Fitting a minibinder to a DUF1330 domain-containing protein

The site on this DUF1330 domain-containing protein from Pseudomonadota posed a problem of mixed chemistry. Its mostly helical surface set hydrophobic side chains among aspartates and glutamines, so a binder had to cover greasy groups without stranding polar ones away from water. Every structure here, and every judgment that binding rose or fell, was computed rather than measured.

Target sequence: MKGYWLILGSDVKDAVAQDQYAALWKPIASRFQAKVRVLDASVVLREAHTTRRVVVVEFPSVALARACYDDAAYQDAIQFALVASHRELLIIEGDLA

Starting binder, 80 residues: SAREEARELFDSLSDEELRRLYRRAFKVAEDPGREEKEELREVFVEGARARGYSPLAGRFLAFLVLKRAQARYRARKAAQ

Folding the sequences together gives this model.
């Protein structure tokens, strides 16, 4: 069983903010062994109310997925993500492979 | 908040300081996607820290300056 972030977002409205978030995310992902498994280009939308982008991040465990979100460095980084777009982030346990 | 700190810091800069920062940011906006952006952000982080502000405030200040520089760059490109 692994941990996952399911990120459901709008289009990016502020590319500068998104770039800053990406830069802060890189070292955080390494510390929590996070791997981005799905990027927006492979997503086909059907019954999407506000969602235009989907990102799936895989962690070795749900405990690491939760710890990453609560980490002080991530809580700094997320402030730029929330400027860049509207998004929902859900944490689940499972095996999506 | 770091966003409020960044506004305070931005408002405290002299016209000459702002002009220098915009010149650097405009050069980075002409060549996006380079390591130069992160180097510039680090300059803002160090400047904020030297003035008693948080590193995150420095990153928000860099965001404000880069956003304005990129808008000016795009306006100049569109006018040509």
């Amino acid at each position: 069983m692994k941990g996952y972030w399911l990120i459901l977002g709008s289009d990016v409205k502020d590319a500068v903010a998104q770039d800053q978030y990406a830069a802060l995310w890189k070292p955080i992902a390494s510390r929590f062994q996070a791997k981005v498994r799905v990027l927006d280009a492979s997503v086909v939308l059907r019954e999407a109310h506000t969602t235009r982008r989907v990102v799936v991040v895989e962690f070795p465990s749900v405990a690491l997925a939760r710890a990453c979100y609560d980490d002080a460095a991530y809580q700094d980084a997320i402030q730029f993500a929330l400027v860049a777009s509207h998004r929902e982030l859900l944490i689940i346990e499972g095996d999506l492979a | 908040s770091a966003r409020e700190e960044a506004r305070e810091l931005f408002d405290s800069l002299s016209d000459e300081e702002l002009r220098r920062l915009y010149r650097r940011a405009f050069k980075v906006a002409e060549d996006p996607g380079r390591e130069e952006k992160e180097e510039l952000r680090e300059v803002f982080v160090e400047g904020a820290r030297a003035r008693g502000y948080s590193p995150l405030a420095g990153r928000f200040l860099a965001f404000l300056v880069l956003k304005r520089a990129q808008a000016r760059y795009r306006a100049r490109k569109a006018a040509q």

Each mutant was made from the best design so far, called the template, and compared with it. All mutations were in the binder.

The first mutant combined R41T and F63V. On binder helix 3, R41 had formed a salt bridge with target D19 and both hydrogen-bonded to and leaned on Q20. On helix 4, F63 had covered target D14, V16, A17 and F80. With both installed, the design was predicted to be a superior binder, and it became the template. T41 kept the hydrogen bond, V63 still met V16, A17 and F80, and binder L66 and K67 now reached target V16. Smaller side chains may have let helix 4 settle closer, though neither mutation could be credited separately.

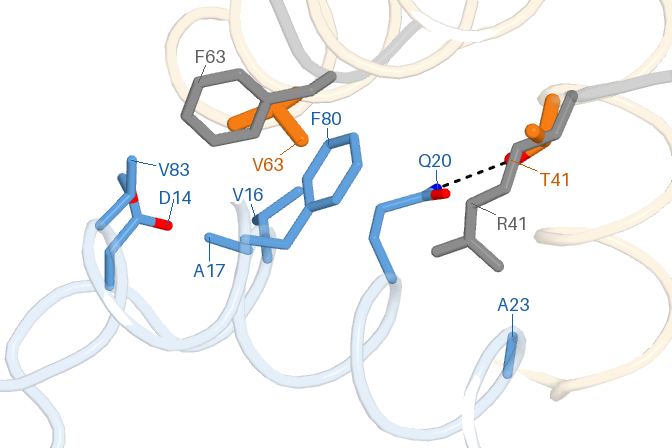
F63V and R41T near target V16, A17, Q20 and F80, with old side chains gray, new ones orange and target residues blue. The close-ups each come from a single predicted structure, whose polar contacts are dashed; some don't hold up in repeat predictions, and the text doesn't count them.

K67L replaced a helix 4 lysine that lay against target D14 and V16 and formed a salt bridge with D14. Where this mutation was made, predicted affinity slipped. No reliable bound arrangement emerged, but leucine offered the aspartate no polar partner, which was a plausible cost.

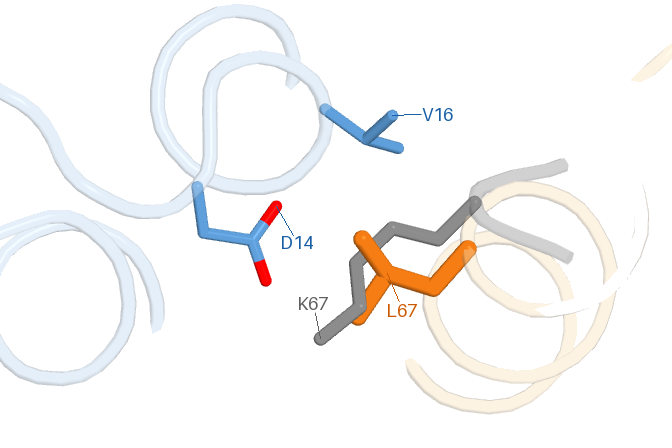
K67L beside target D14 and V16.

R59L and V63E came together on helix 4. R59 had hydrogen-bonded to target Q20 and rested on L24 and F80, while V63 touched V16, A17 and F80. Summed up briefly, the prediction was far worse. The mutant could not be placed with confidence. Losing the hydrogen bond or pushing a carboxylate into a hydrophobic patch could each have been responsible.

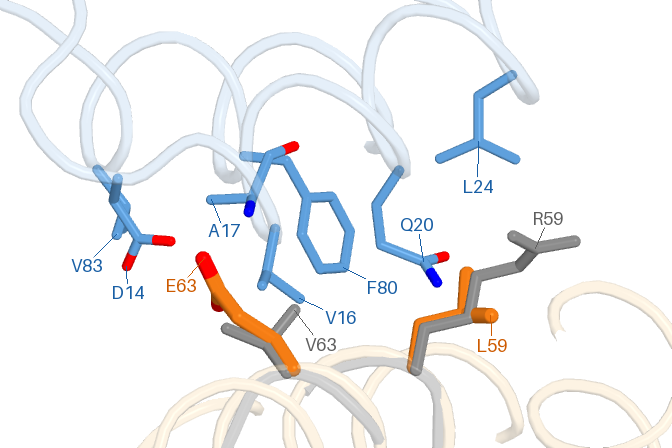
V63E and R59L laid onto the template's pose, near target V16, A17, Q20, L24 and F80.

The next mutant carried T41S, L56V and F60E. T41 had hydrogen-bonded to target Q20, while on helix 4 L56 touched target D76 and F80, and F60 touched Q79 and F80. The model reported severely impaired binding and left the complex uncertain. Trading an aromatic ring for a charge beside F80 looked the likeliest cause, although the shorter residues at 41 and 56 may have contributed.

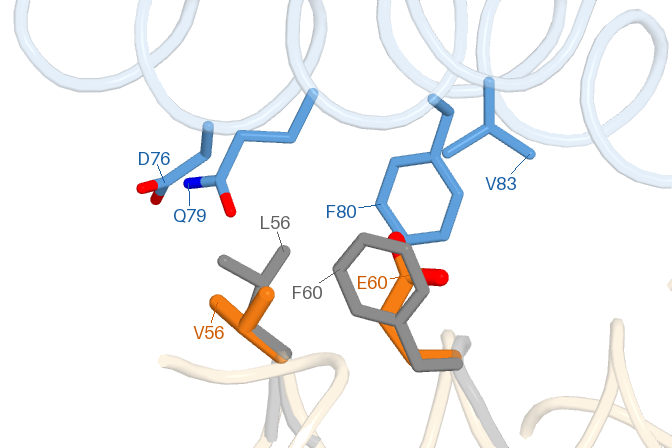
L56V and F60E laid onto the template's pose, with target D76, Q79, F80 and V83.

L56E, F60Y and K67A altered the leucine and phenylalanine lying on target F80 and the lysine paired with target D14. Given these mutations, the binder was expected to fall far short of the template. It had no dependable pose. Glutamate may have been repelled by target D76, and alanine could not pair with D14, but the effects were inseparable.

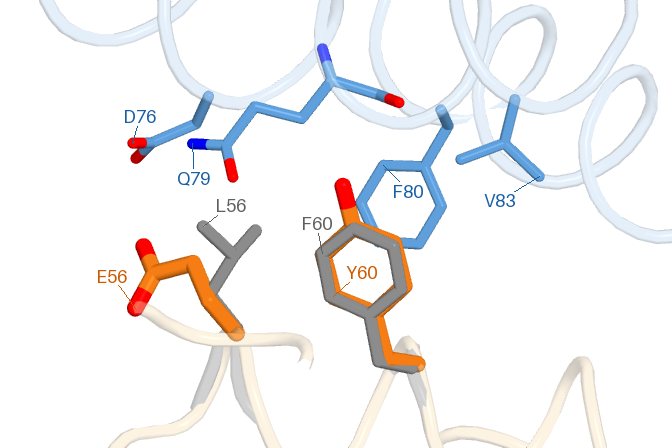
F60Y and L56E overlaid on the template's pose, with target D76, Q79, F80 and V83.

L56Y and Q70W put aromatic rings on helix 4, where L56 had met target D76 and F80 and Q70 had only grazed target V16. This mutant underperformed the template in predicted binding. Its placement was unresolved, so crowding by either ring remained a guess.

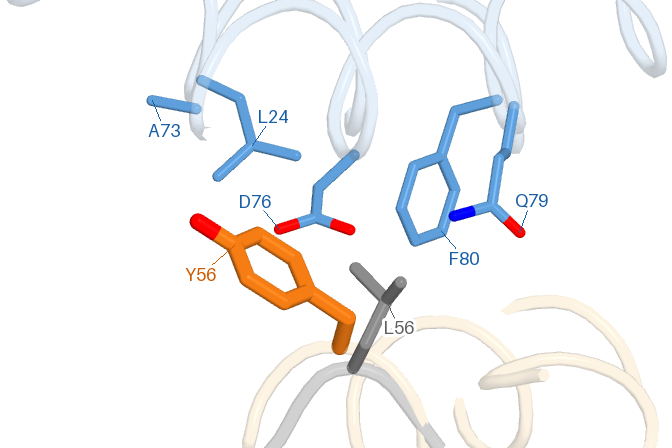
L56Y among target L24, A73, D76, Q79 and F80.

Another mutant combined E38L, F60Q and V63T. E38, on helix 3, had no lasting target contact, whereas F60 and V63 both bordered target F80. With these installed, the design was modelled as a much inferior binder. No convincing complex formed, possibly because glutamine and threonine made the surface facing F80 too polar.

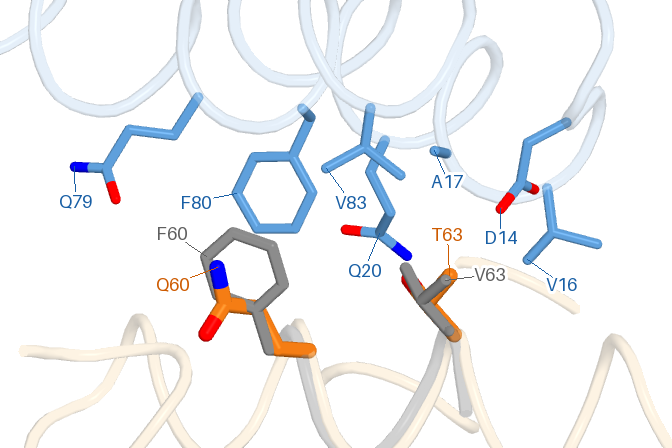
V63T and F60Q laid onto the template's pose, near target V16, A17, Q79 and F80.

T41R, L56E and K67S restored the original arginine near target Q20 and replaced the residues touching target D76 and D14. Here the computed affinity dropped steeply, and no trustworthy pose was found. As in the earlier L56E mutant, an acid near D76 coincided with loss of the lysine at D14, so either could have been to blame.

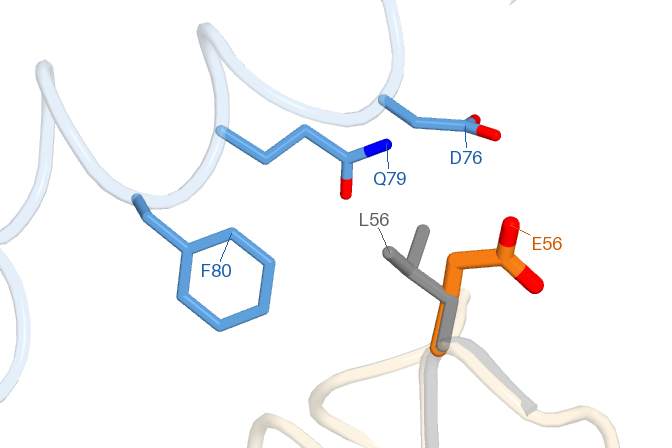
L56E overlaid on the template's pose, beside target D76, Q79 and F80.

K67N alone exchanged the lysine that bridged to target D14 and touched V16 for a short, neutral amide. In a word, the prediction was better, and this mutant became the template. N67 hydrogen-bonded to D14 and stayed against V16, and binder R34 no longer sat close to the like charge of target K26. Set beside K67L, this suggested that D14 needed a well-placed polar partner more than a positive charge.

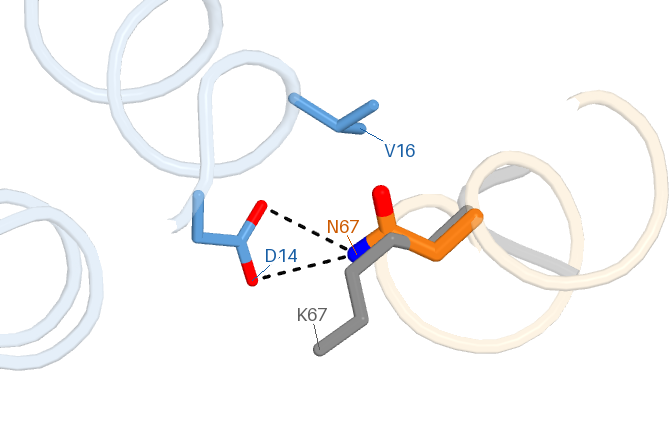
K67N beside target D14 and V16.

F60M put a flexible thioether in place of the ring resting on target Q79 and F80. The model returned greatly impaired binding. M60 touched F80 and V83 but not Q79. Binder A2 gained a backbone hydrogen bond to target Q79, while binder R59 stopped leaning on target Q20. In this setting, methionine perhaps failed to replace the ring's broad contact.

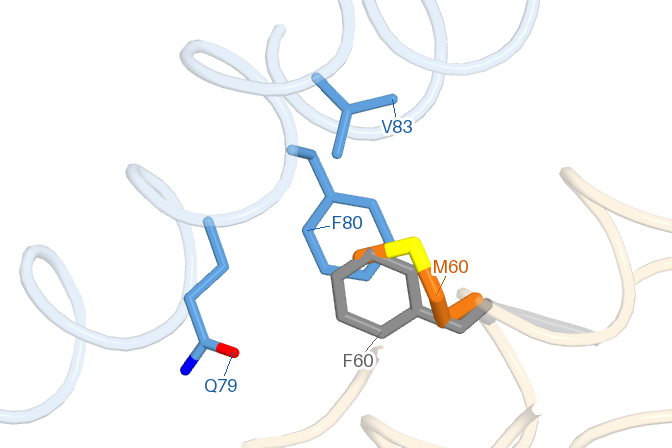
F60M with target Q79, F80 and V83.

Q70L changed the glutamine at the fringe of target V16. Given this mutation, the binder was expected to surpass the template, and it was carried forward. L70 also only brushed V16, so the contacts did not explain the gain. Leucine's liking for helices and nonpolar neighbours may have helped.

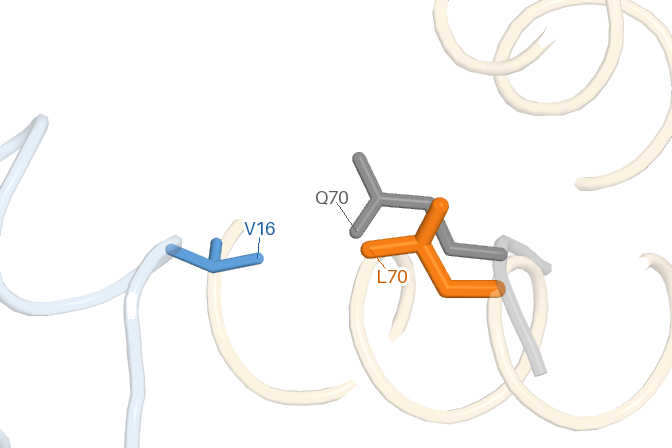
Q70L near target V16.

P55E, L56M and F60M were then made together on helix 4. P55 had no regular target contact, L56 lay on target D76 and F80, and F60 on Q79 and F80. This mutant was predicted to outbind the template and replaced it. E55 skimmed target L24, M56 added L24 to the old leucine's contacts, and M60 spanned Q79, F80 and V83. Binder A2 gained a backbone hydrogen bond to target Q79, and binder V63 reached target Q20. Since F60M alone had fared badly, its value apparently depended on its surroundings, which now included E55, M56 and L70.

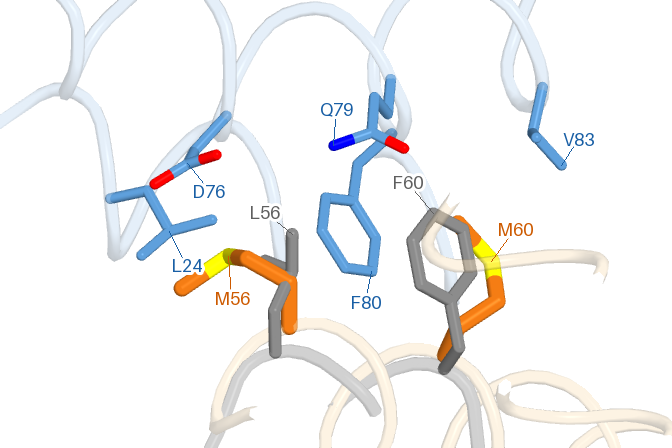
L56M and F60M with target L24, D76, Q79, F80 and V83.

T41S, E55M and M60Y changed the threonine bonded to target Q20, the glutamate near L24 and the methionine across Q79, F80 and V83. With them installed, the design was predicted to be a far inferior binder. S41 kept the hydrogen bond and M55 settled on L24, but Y60 held only F80. Binder A2 lost its bond to Q79, and binder V63 left Q20. The losses pointed toward tyrosine without isolating it.

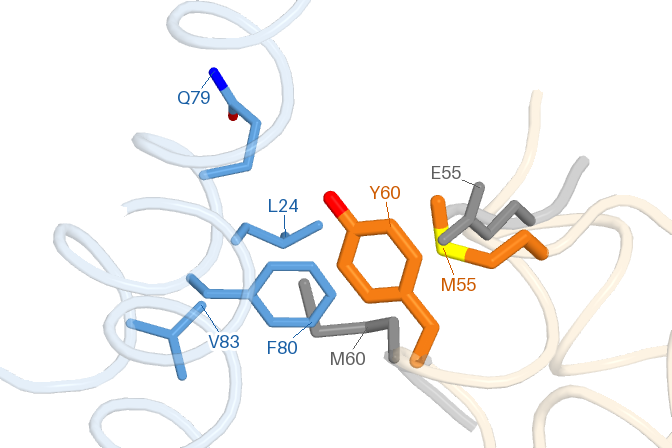
M60Y and E55M with target L24, Q79, F80 and V83.

E55G and N67G removed the side chain skimming target L24 and the amide that engaged target D14 and V16. Where these mutations were made, modelled affinity fell sharply. G55 made no stable contact, G67 scarcely reached V16, and binder V63 lost target Q20. Both the missing bond to D14 and glycine's tendency to loosen helices were plausible causes.

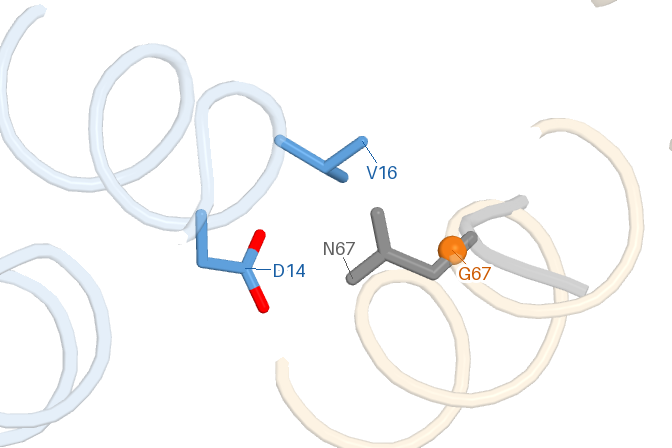
N67G beside target D14 and V16.

D11A, K37R and M56T were spread across the binder. D11, on helix 1, had no consistent target contact, K37, on helix 3, formed a salt bridge with target D19, and M56 touched target L24, D76 and F80. In short, the prediction was much worse. A11 remained uninvolved and R37 kept the bridge, but T56 no longer reached L24. Binder R3 gained contact with target V83, while binder R59 stopped resting on target Q20. The short, branched threonine seemed the likeliest culprit, though it was not tested alone.

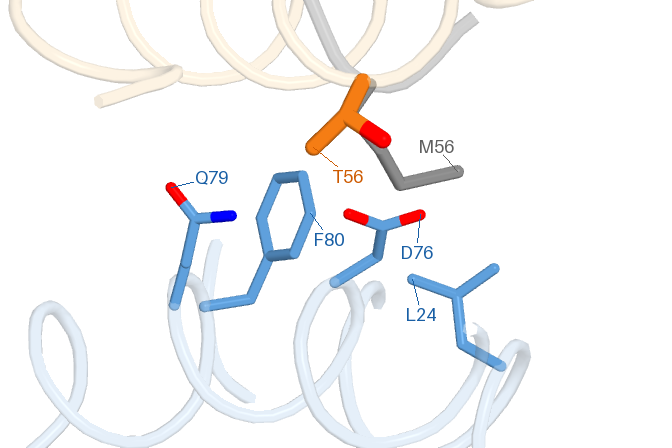
M56T with target L24, D76, Q79 and F80.

V63F returned the starting phenylalanine to the spot where valine nestled among target V16, A17, Q20 and F80. The model indicated heavily impaired binding and gave no reliable complex. The ring was probably too large for the interface as it now fitted, consistent with valine having helped in the first mutant.

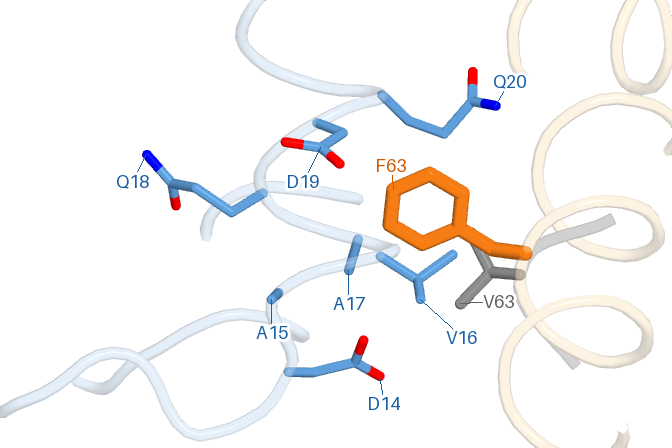
V63F laid onto the template's pose, alongside target residues D14 through Q20.

E55K reversed the charge of a residue that only brushed target L24. Given this mutation, the binder was expected to fall far below the template. K55 made no persistent contact, and so small a change in contacts did not explain so large a loss. Longer-range electrostatics or an effect on the binder's own helix may have mattered.

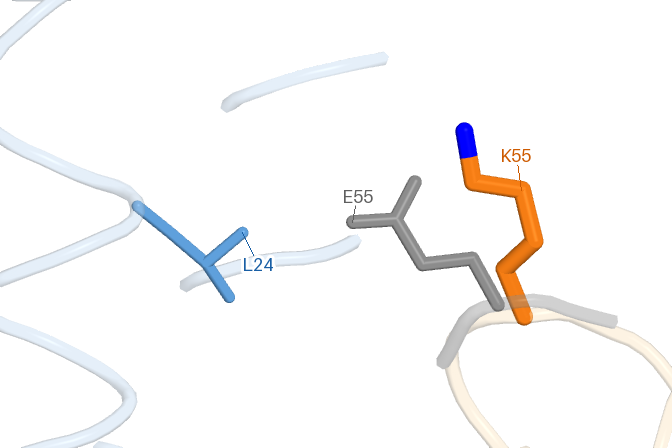
E55K near target L24.

M60Y alone replaced the methionine lying across target Q79, F80 and V83. This mutant greatly underperformed the template in predicted binding. Y60 touched only F80, and again binder A2 lost target Q79 and binder V63 lost target Q20. Tyrosine was thus enough to reproduce the earlier losses, probably because its rigid ring and hydroxyl could not follow the surface as methionine did.

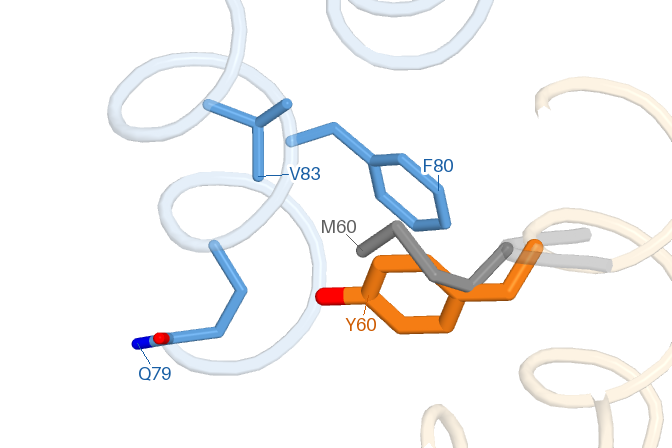
M60Y with target Q79, F80 and V83.

The best design overall was the template produced by P55E, L56M and F60M, which also carried R41T, F63V, K67N and Q70L. It was predicted to bind far better than the starting design, with a confidently modelled interface.

Final sequence: SAREEARELFDSLSDEELRRLYRRAFKVAEDPGREEKEELTEVFVEGARARGYSEMAGRMLAVLVLNRALARYRARKAAQ

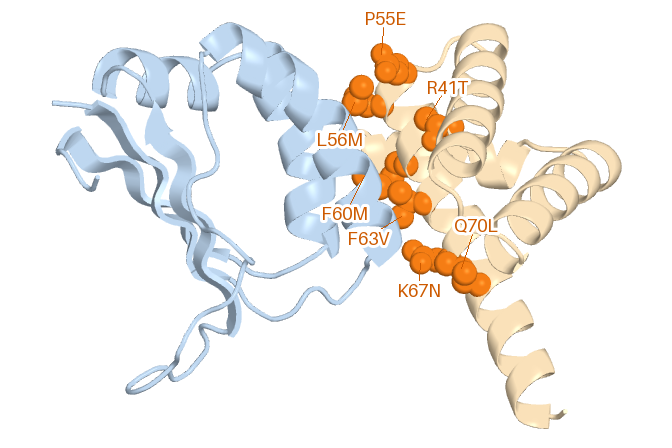
The whole final complex, with the target pale blue, the binder pale orange and side chains that differ from the start as orange spheres.

The predictions favored a binder whose helix 4 surrounded target F80 through positions 56, 59, 60 and 63. Flexible, hydrophobic methionines at 56 and 60, introduced together with E55, extended that cover to target L24 and V83. Position 63 suited a small nonpolar valine, with binder L66 nearby on target V16. Polar partners lined this core: binder R59 and T41 hydrogen-bonded to target Q20, binder N67 to target D14 and binder A2, through a backbone bond, to target Q79, while binder K37 paired with target D19. At the margins, glutamate at 55 and leucine at 70 were favored for reasons the contacts left open.

The predictions disfavored leucine at 67, phenylalanine at 63, tyrosine at 60, lysine at 55, and methionine at 60 without its accompanying changes. Less certainly, because the evidence came from combined mutations, they also argued against acidic or small polar residues around target F80, against giving up R59, and against glycine in helix 4.